Mutating a minibinder against a Bacillaceae protease inhibitor I9 family protein

The binder covers a surface of the target, a protease inhibitor I9 family protein from Bacillaceae, made of a helix, the edge of a sheet and the loops beside them. It is a 92-residue minibinder that meets this surface mainly with its own five-stranded sheet. All structures and outcomes here are computed, and none is measured.

Target sequence: MPTIYVDPLITMNTNEEITLIIHFRTLPAHAAVAIAKSSGYSLSQEKAEQEVEASHLRFRRDVQRFLSEVGIPFKINHIYKTVFNGVSLSIQGNKIPVLLQSPEIAAIYANKEFKINPPYLQY

Starting binder sequence: MKERILETIDEVLEIIKNKDSEKAKIAKKALEKYRESGKFEILKVEFDENGKIKLFILEDEDGNVIHVAFSNGLLFISVVDKGEYTILIVHQ

Computed backbone of the complex, before any changes:
């Protein structure tokens, strides 16, 4: 099984909900094309985009199989396909090891909730 | 358009100026290269509701690529340099 990078800031020994940024092994299309070019290989933008789409379909199948079918709640908050390839996903910390069974996952990072400053400071 | 992207690069460099991780050093070096040379192709640019750049993708003369995006309170910077992929994620 390939190694998954786990951000040290992530705490898995909790039943509290943790929001993760999940980076997939499939790279975003412009990055994949640039890497192929640098290695002397041709990869079309269209083919690279198809691989990004396929990675999300495989990941959706994985979370259905590993999480939904066994009753583990989760939420995909945002889907990223351009700057990086992956998702933002919320899950109980102690269920993260189950999620990591997906072979699509290359790395997970902590994502702290954003708090908006009060607008009265704009005046 | 290039002028607006260069201004956005200056803003991003200011946001990450005090970050000293290896990924941050790679991101700063790449951003400074695009800013100083000004020689790049714009592969994509997107704007927020206020007309400010929320995403851009640049390619330099050597085929290297940089992505910058502001999304959901986060700043994303990814760099492909000589076939090596790096991503920096910054909480604002």

Binder strands 1 to 3 face target H30, A34, K37, T82 and V83. Strands 4 and 5 reach target I21, H23, Y80, F84 and Y109, and extend to the start of the helix. Each step mutates the reference, meaning the best design so far. Mutated residues are always the binder's.

Step 1 makes H67->Y and N72->H. H67, on strand 3, touches target H30 and V83 and hydrogen bonds to the T82 backbone, while loop residue N72 hydrogen bonds to target Y80. The variant scores far below the reference. Y67 bonds instead to the backbone of target H30 and A31, H72 rests against target H78, and binder G83 loses its bond to target S38. The larger ring may disturb the fit, though either mutation could be responsible.

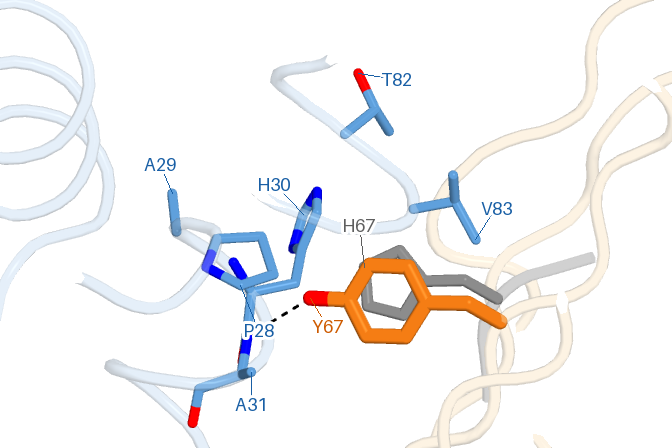
H67->Y near target H30, A31, T82 and V83, with the old side chain gray, the new one orange and target residues blue. Dashes in these pictures mark polar contacts in a single prediction; the text counts only contacts that most of the models share.

Step 2 tries F76->E and I89->A. On strand 4, F76 lies against target Y80, V83 and F84; on strand 5, I89 meets target Y109. Predicted binding is much weaker. E76 hydrogen bonds to target H23 but keeps only F84 of its old partners, and binder Y85 lets go of H23. A89 still reaches Y109. Placing a charge in a hydrophobic patch while shrinking a neighbor is probably costly.

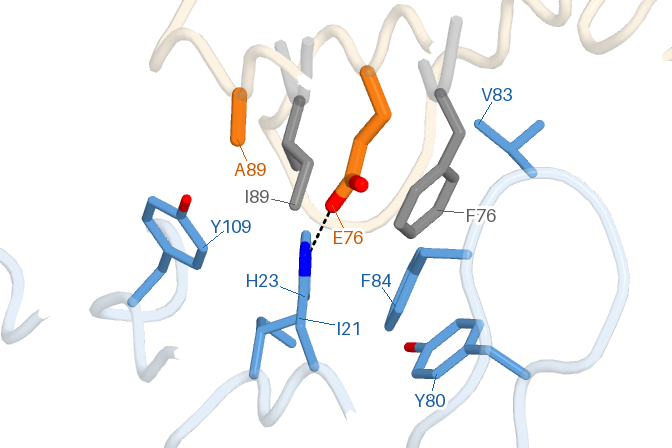
F76->E and I89->A with target I21, H23, Y80, V83, F84 and Y109.

Step 3 pairs I57->Q with G83->L. I57, on strand 2, contacts target H30, and the loop backbone at G83 hydrogen bonds to target S38. This design ranks far lower. L83 rests on target I35 and S38, but Q57 only grazes H30, and binder L43 and L55 lose target H30 and T82. New hydrogen bonds to H30 and S38 apparently cannot replace that nonpolar cover.

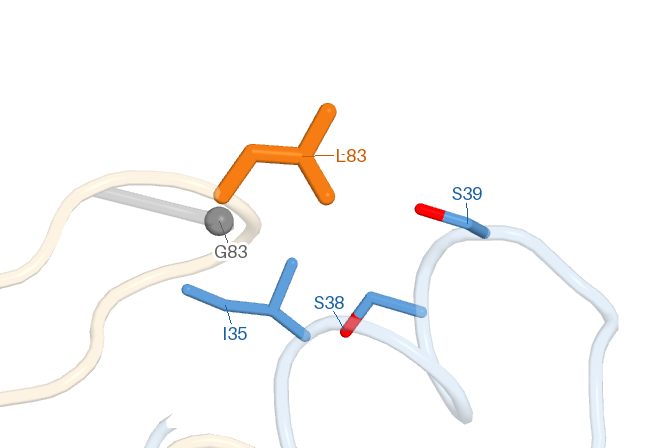
G83->L beside target I35, S38 and S39, with the old binder laid onto the new pose.

Step 4 brings L43->F and Q92->L. L43, on strand 1, sits against target H30, and the terminal Q92 just brushes target F114. Predicted binding is reduced. F43 still touches H30, and L92 has no lasting contact. The contacts change too little to explain the drop.

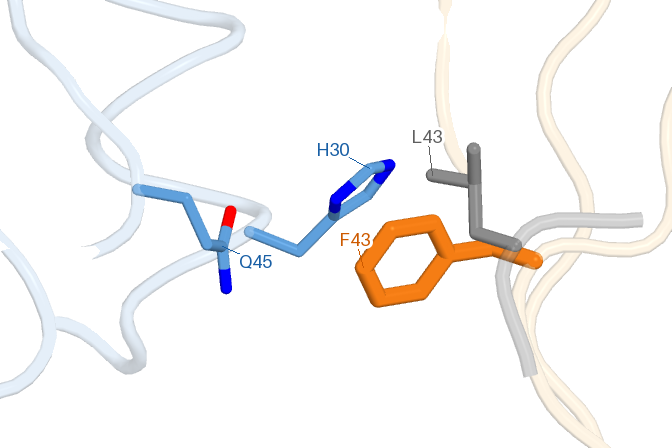
L43->F with target H30 and Q45.

Step 5 alters strand 4 with L74->V and S78->P. L74 contacts target I21, and S78 hydrogen bonds to the backbone of target V83. The result scores far below the reference, and its placement on the target is uncertain. Proline lacks the backbone NH used in strand pairing and may distort the sheet, while valine has less reach than leucine.

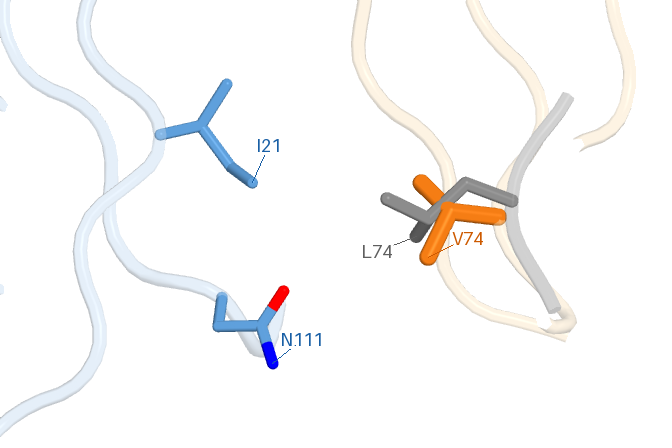
L74->V with target I21 and N111.

Step 6 makes E32->R and S37->T in helix 2, where neither residue has a steady contact with the target. Predicted binding is improved, and this becomes the reference. R32 and T37 also stay clear of the target, so contacts offer no explanation. An effect on the binder's fold or overall charge is possible.

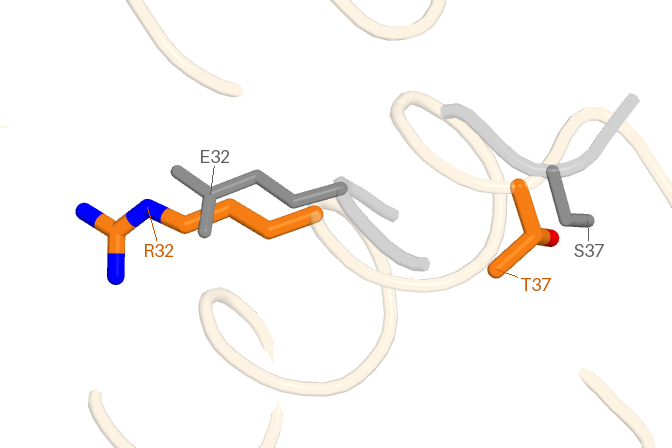
E32->R and S37->T, with no target residue near enough to draw.

Step 7 combines E59->Y and F76->H. E59, on strand 2, forms a salt bridge with target K37, and F76 lies against target Y80, V83 and F84. The variant ranks much lower and has no reliable docked position. Tyrosine cannot keep the charge pair, and histidine is more polar than phenylalanine. Both changes of chemistry could contribute.

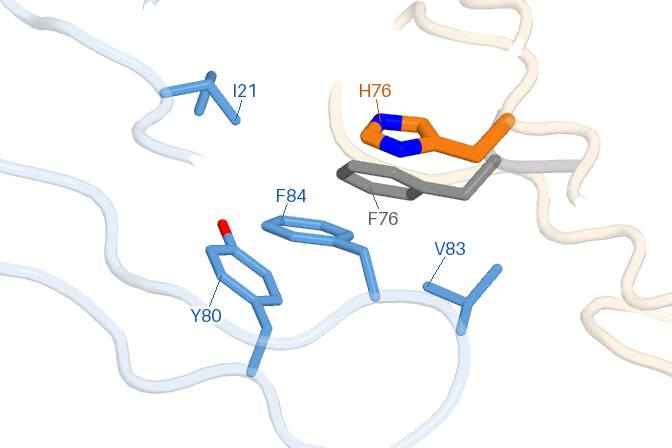
F76->H with target I21, Y80, V83 and F84.

Step 8 changes strand 5 with Y85->L and I89->E. Y85 hydrogen bonds to target H23 and spreads across H23, L27, P28 and A31, while I89 touches target I21 and Y109. Predicted binding is greatly reduced, with no dependable model of the complex. Leucine lacks both the ring and the hydroxyl, and glutamate brings charge to a nonpolar site, so either may be at fault.

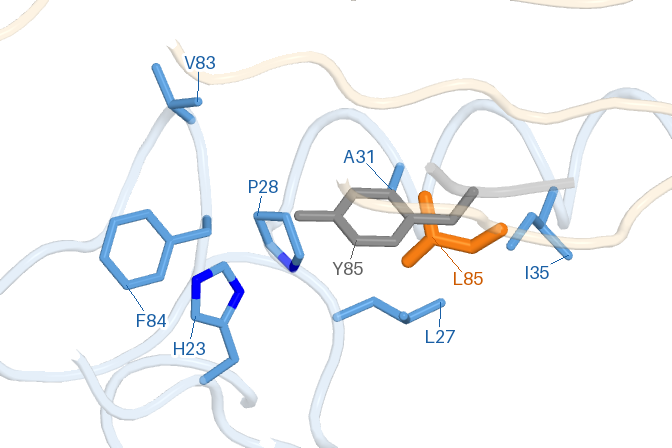
Y85->L with target H23, L27, P28, A31, V83 and F84.

Step 9 makes H67->G and I87->V. In the reference, H67 touches target A31 and V83, and I87, on strand 5, touches target H23 and F84. The design scores above the reference and replaces it. G67 only skims V83, and V87 keeps F84. Binder L55 now reaches target V83, S71 reaches target Y80, and Y85 bonds to the V83 backbone, although binder N72, F76 and V80 each give up a contact. Less bulk may let the sheet settle better, which would also fit the tyrosine in step 1, but neither mutation is tested alone.

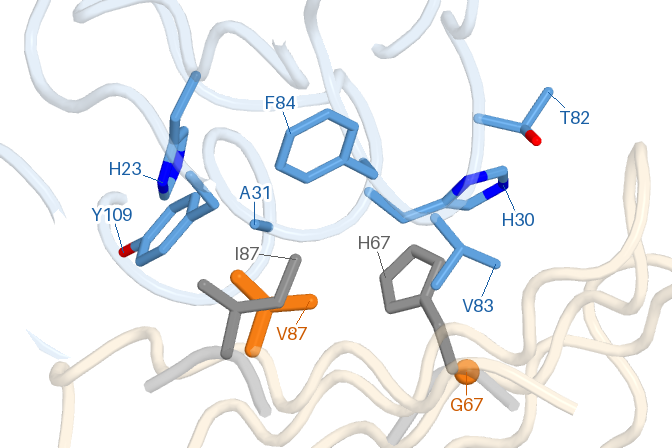
I87->V and H67->G with target H23, H30, A31, V83 and F84.

Step 10 tries E61->K in a loop and I66->V on strand 3. Neither original residue makes a lasting target contact. Predicted binding is far weaker, and the binder cannot be placed with confidence. No direct contact accounts for this; the charge reversal or altered packing within the binder might.

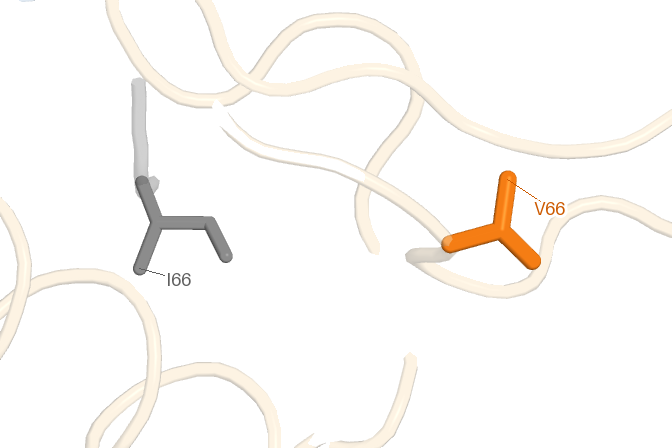
I66->V laid onto the earlier design's pose, with no target residue near enough to draw.

Step 11 introduces S78->W and G83->Y. S78 now only brushes target V83, and G83 lies lightly against target I35 and S38. The variant ranks far lower. W78 contacts target H30, A31 and V83 and bonds to the V83 backbone, while Y83 makes only glancing contact. Binder S71 loses target Y80, and Y85 loses its bond to the V83 backbone. The large rings may gain contact at the expense of the surrounding fit.

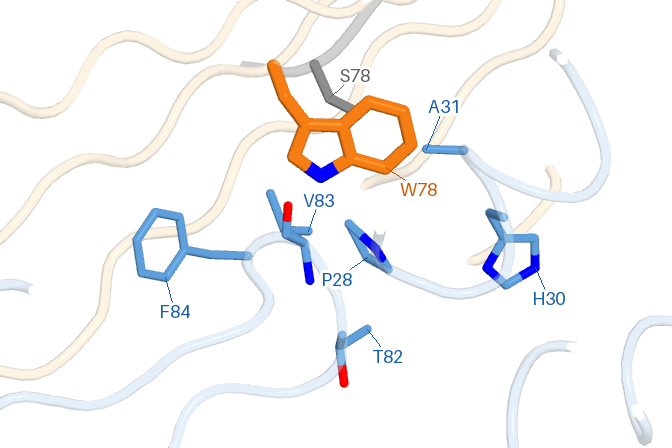
S78->W with target P28, H30, A31, T82, V83 and F84.

Step 12 makes F76->W and I89->L. F76 rests on target Y80 and F84, and I89 on target I21, F84 and Y109. This pair scores below the reference. W76 touches target I21, H23 and F84 but leaves Y80, L89 keeps only Y109, and binder V87 loses F84. Both replacements are hydrophobic, which suggests that shape matters here as well.

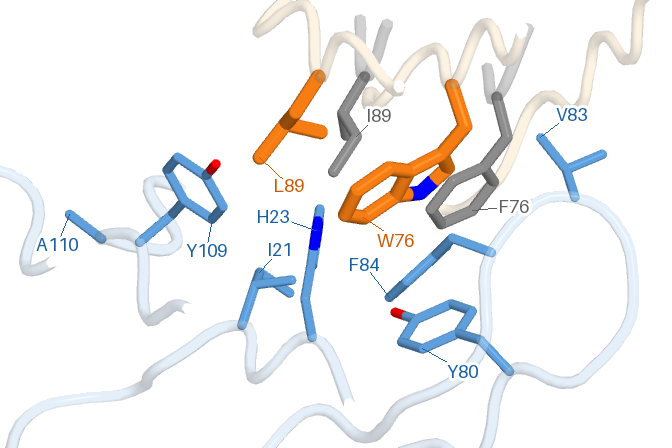
F76->W and I89->L with target I21, H23, Y80, F84 and Y109.

Step 13 takes I66->V together with A69->E, both on strand 3. I66 has no steady target partner, and A69 touches target V83. Predicted binding is essentially unchanged, so the reference stays. E69 keeps V83, plausibly through the nonpolar stem of its side chain, while binder K23 loses its bond to target Y109 and L55 loses V83. Since V66 is tolerated here, E61->K is the likelier cause of the drop in step 10.

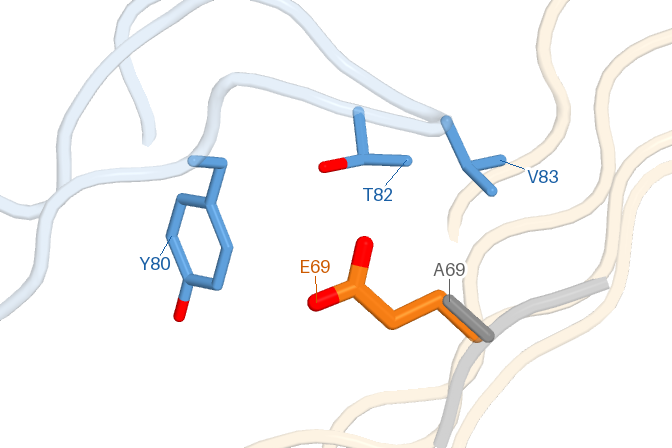
A69->E with target Y80, T82 and V83.

Step 14 makes L43->E and I57->V, at positions that both contact target H30. The design ranks far below the reference, and its binding mode is unresolved. Adding a charge and shortening the adjacent side chain probably removes the nonpolar seat for the histidine ring.

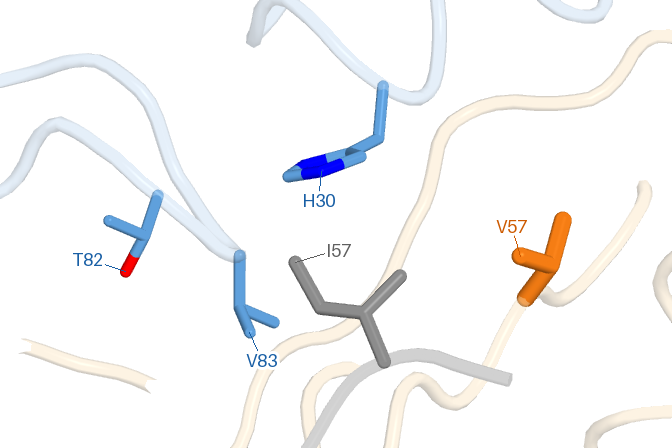
I57->V near target H30, T82 and V83, laid onto the earlier design's pose.

Step 15 tests S78->G and I89->V. S78 grazes target V83, and I89 contacts target I21, F84 and Y109. The variant scores about level with the reference, which is kept. G78 still skims V83, and V89 retains only F84. The serine hydroxyl seems dispensable in this design, and a smaller branched hydrophobe appears adequate at 89.

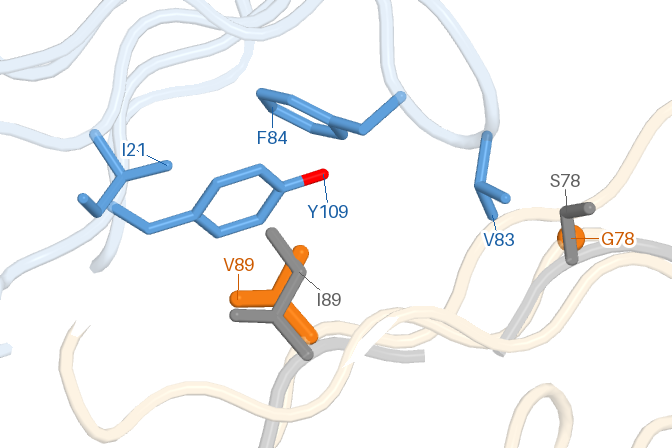
I89->V and S78->G with target I21, V83, F84 and Y109.

Step 16 pairs L43->S with I57->V, again replacing side chains that lie against target H30. Predicted binding is much weaker. Neither S43 nor V57 holds a steady contact, and the binder shifts. Binder E59 loses its salt bridge to target K37, V65 leaves target A34, and L55 leaves target V83. Covering H30 seems to keep this side of the sheet in place, though I57->V is shared with step 14 and cannot be separated from the changes at 43.

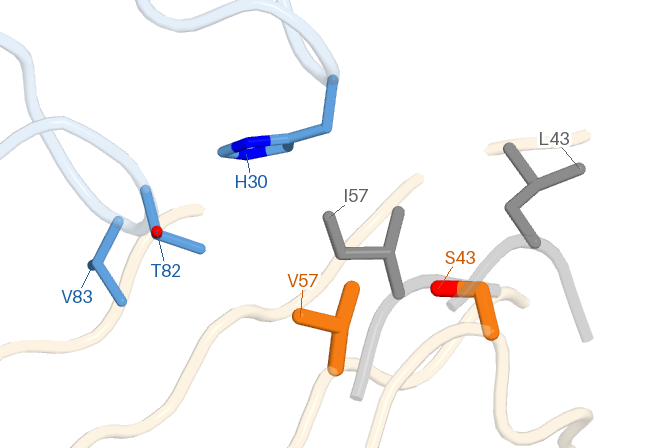
I57->V and L43->S with target H30, T82 and V83.

Step 17 makes A69->E and V87->N. A69 touches target V83, and V87 touches target F84. The design ranks higher and becomes the reference. E69 keeps V83, N87 lies against target H23, and binder Y85 regains its contact and hydrogen bond with H23. The contacts that binder L55, S71 and Y85 gained in step 9 are lost. A small polar residue may suit the neighborhood of H23. The level outcome with E69 in step 13 points toward N87, without isolating it.

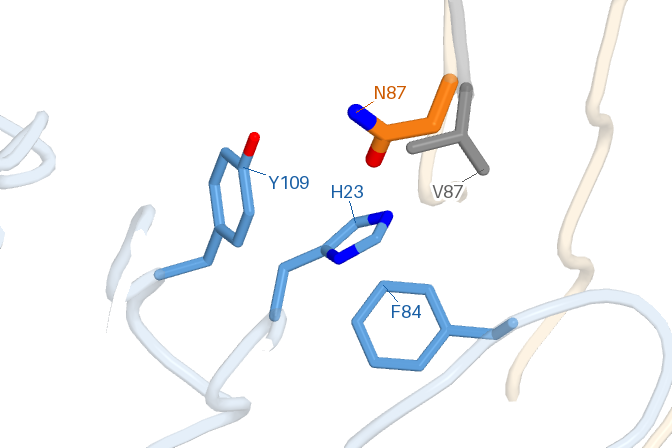
V87->N with target H23, F84 and Y109.

The step 17 design is the best overall. It carries E32->R, S37->T, H67->G, A69->E and I87->N, ranks far above the start, and has a confidently predicted interface.

Final binder sequence: MKERILETIDEVLEIIKNKDSEKAKIAKKALRKYRETGKFEILKVEFDENGKIKLFILEDEDGNVIGVEFSNGLLFISVVDKGEYTNLIVHQ

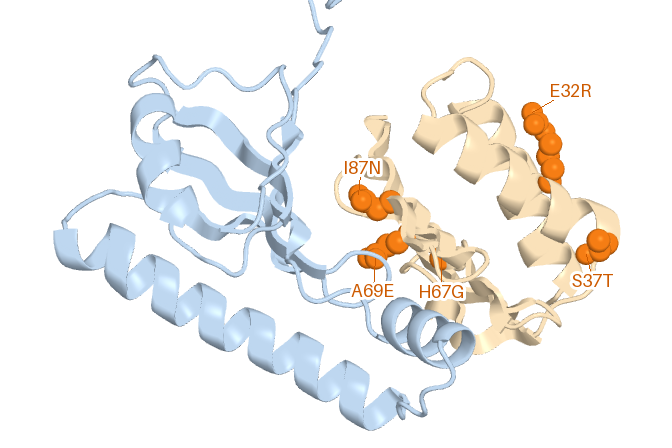
The final complex, with the target pale blue, the binder pale orange and side chains that differ from the start as orange spheres.

Against this target, the predictions favor a binder sheet with well-fitted hydrophobic patches and polar contacts around them. Binder L43 and I57 cover target H30, with V65 and V80 along the target helix and E59 pairing with target K37. Binder F76 lies on target Y80 and F84, L74 on target I21, and I89 among target I21, F84 and Y109, with valine a tolerated alternative at 89. Binder Y85 supplies a ring for target L27, P28 and A31 and a hydrogen bond to H23, with the small polar N87 beside it. Glycine at binder 67 and a small residue at 78 appear to leave room for target V83.

The predictions disfavor designs with polar or charged residues at binder 43, 57, 76 or 89, larger rings at 43, 67 or 76, bulk at 78 or 83, proline in strand 4, or lysine at 61. Because the mutations come in pairs, each preference is an inference. Added contacts alone do not ensure stronger predicted binding, and positions away from the target can matter too.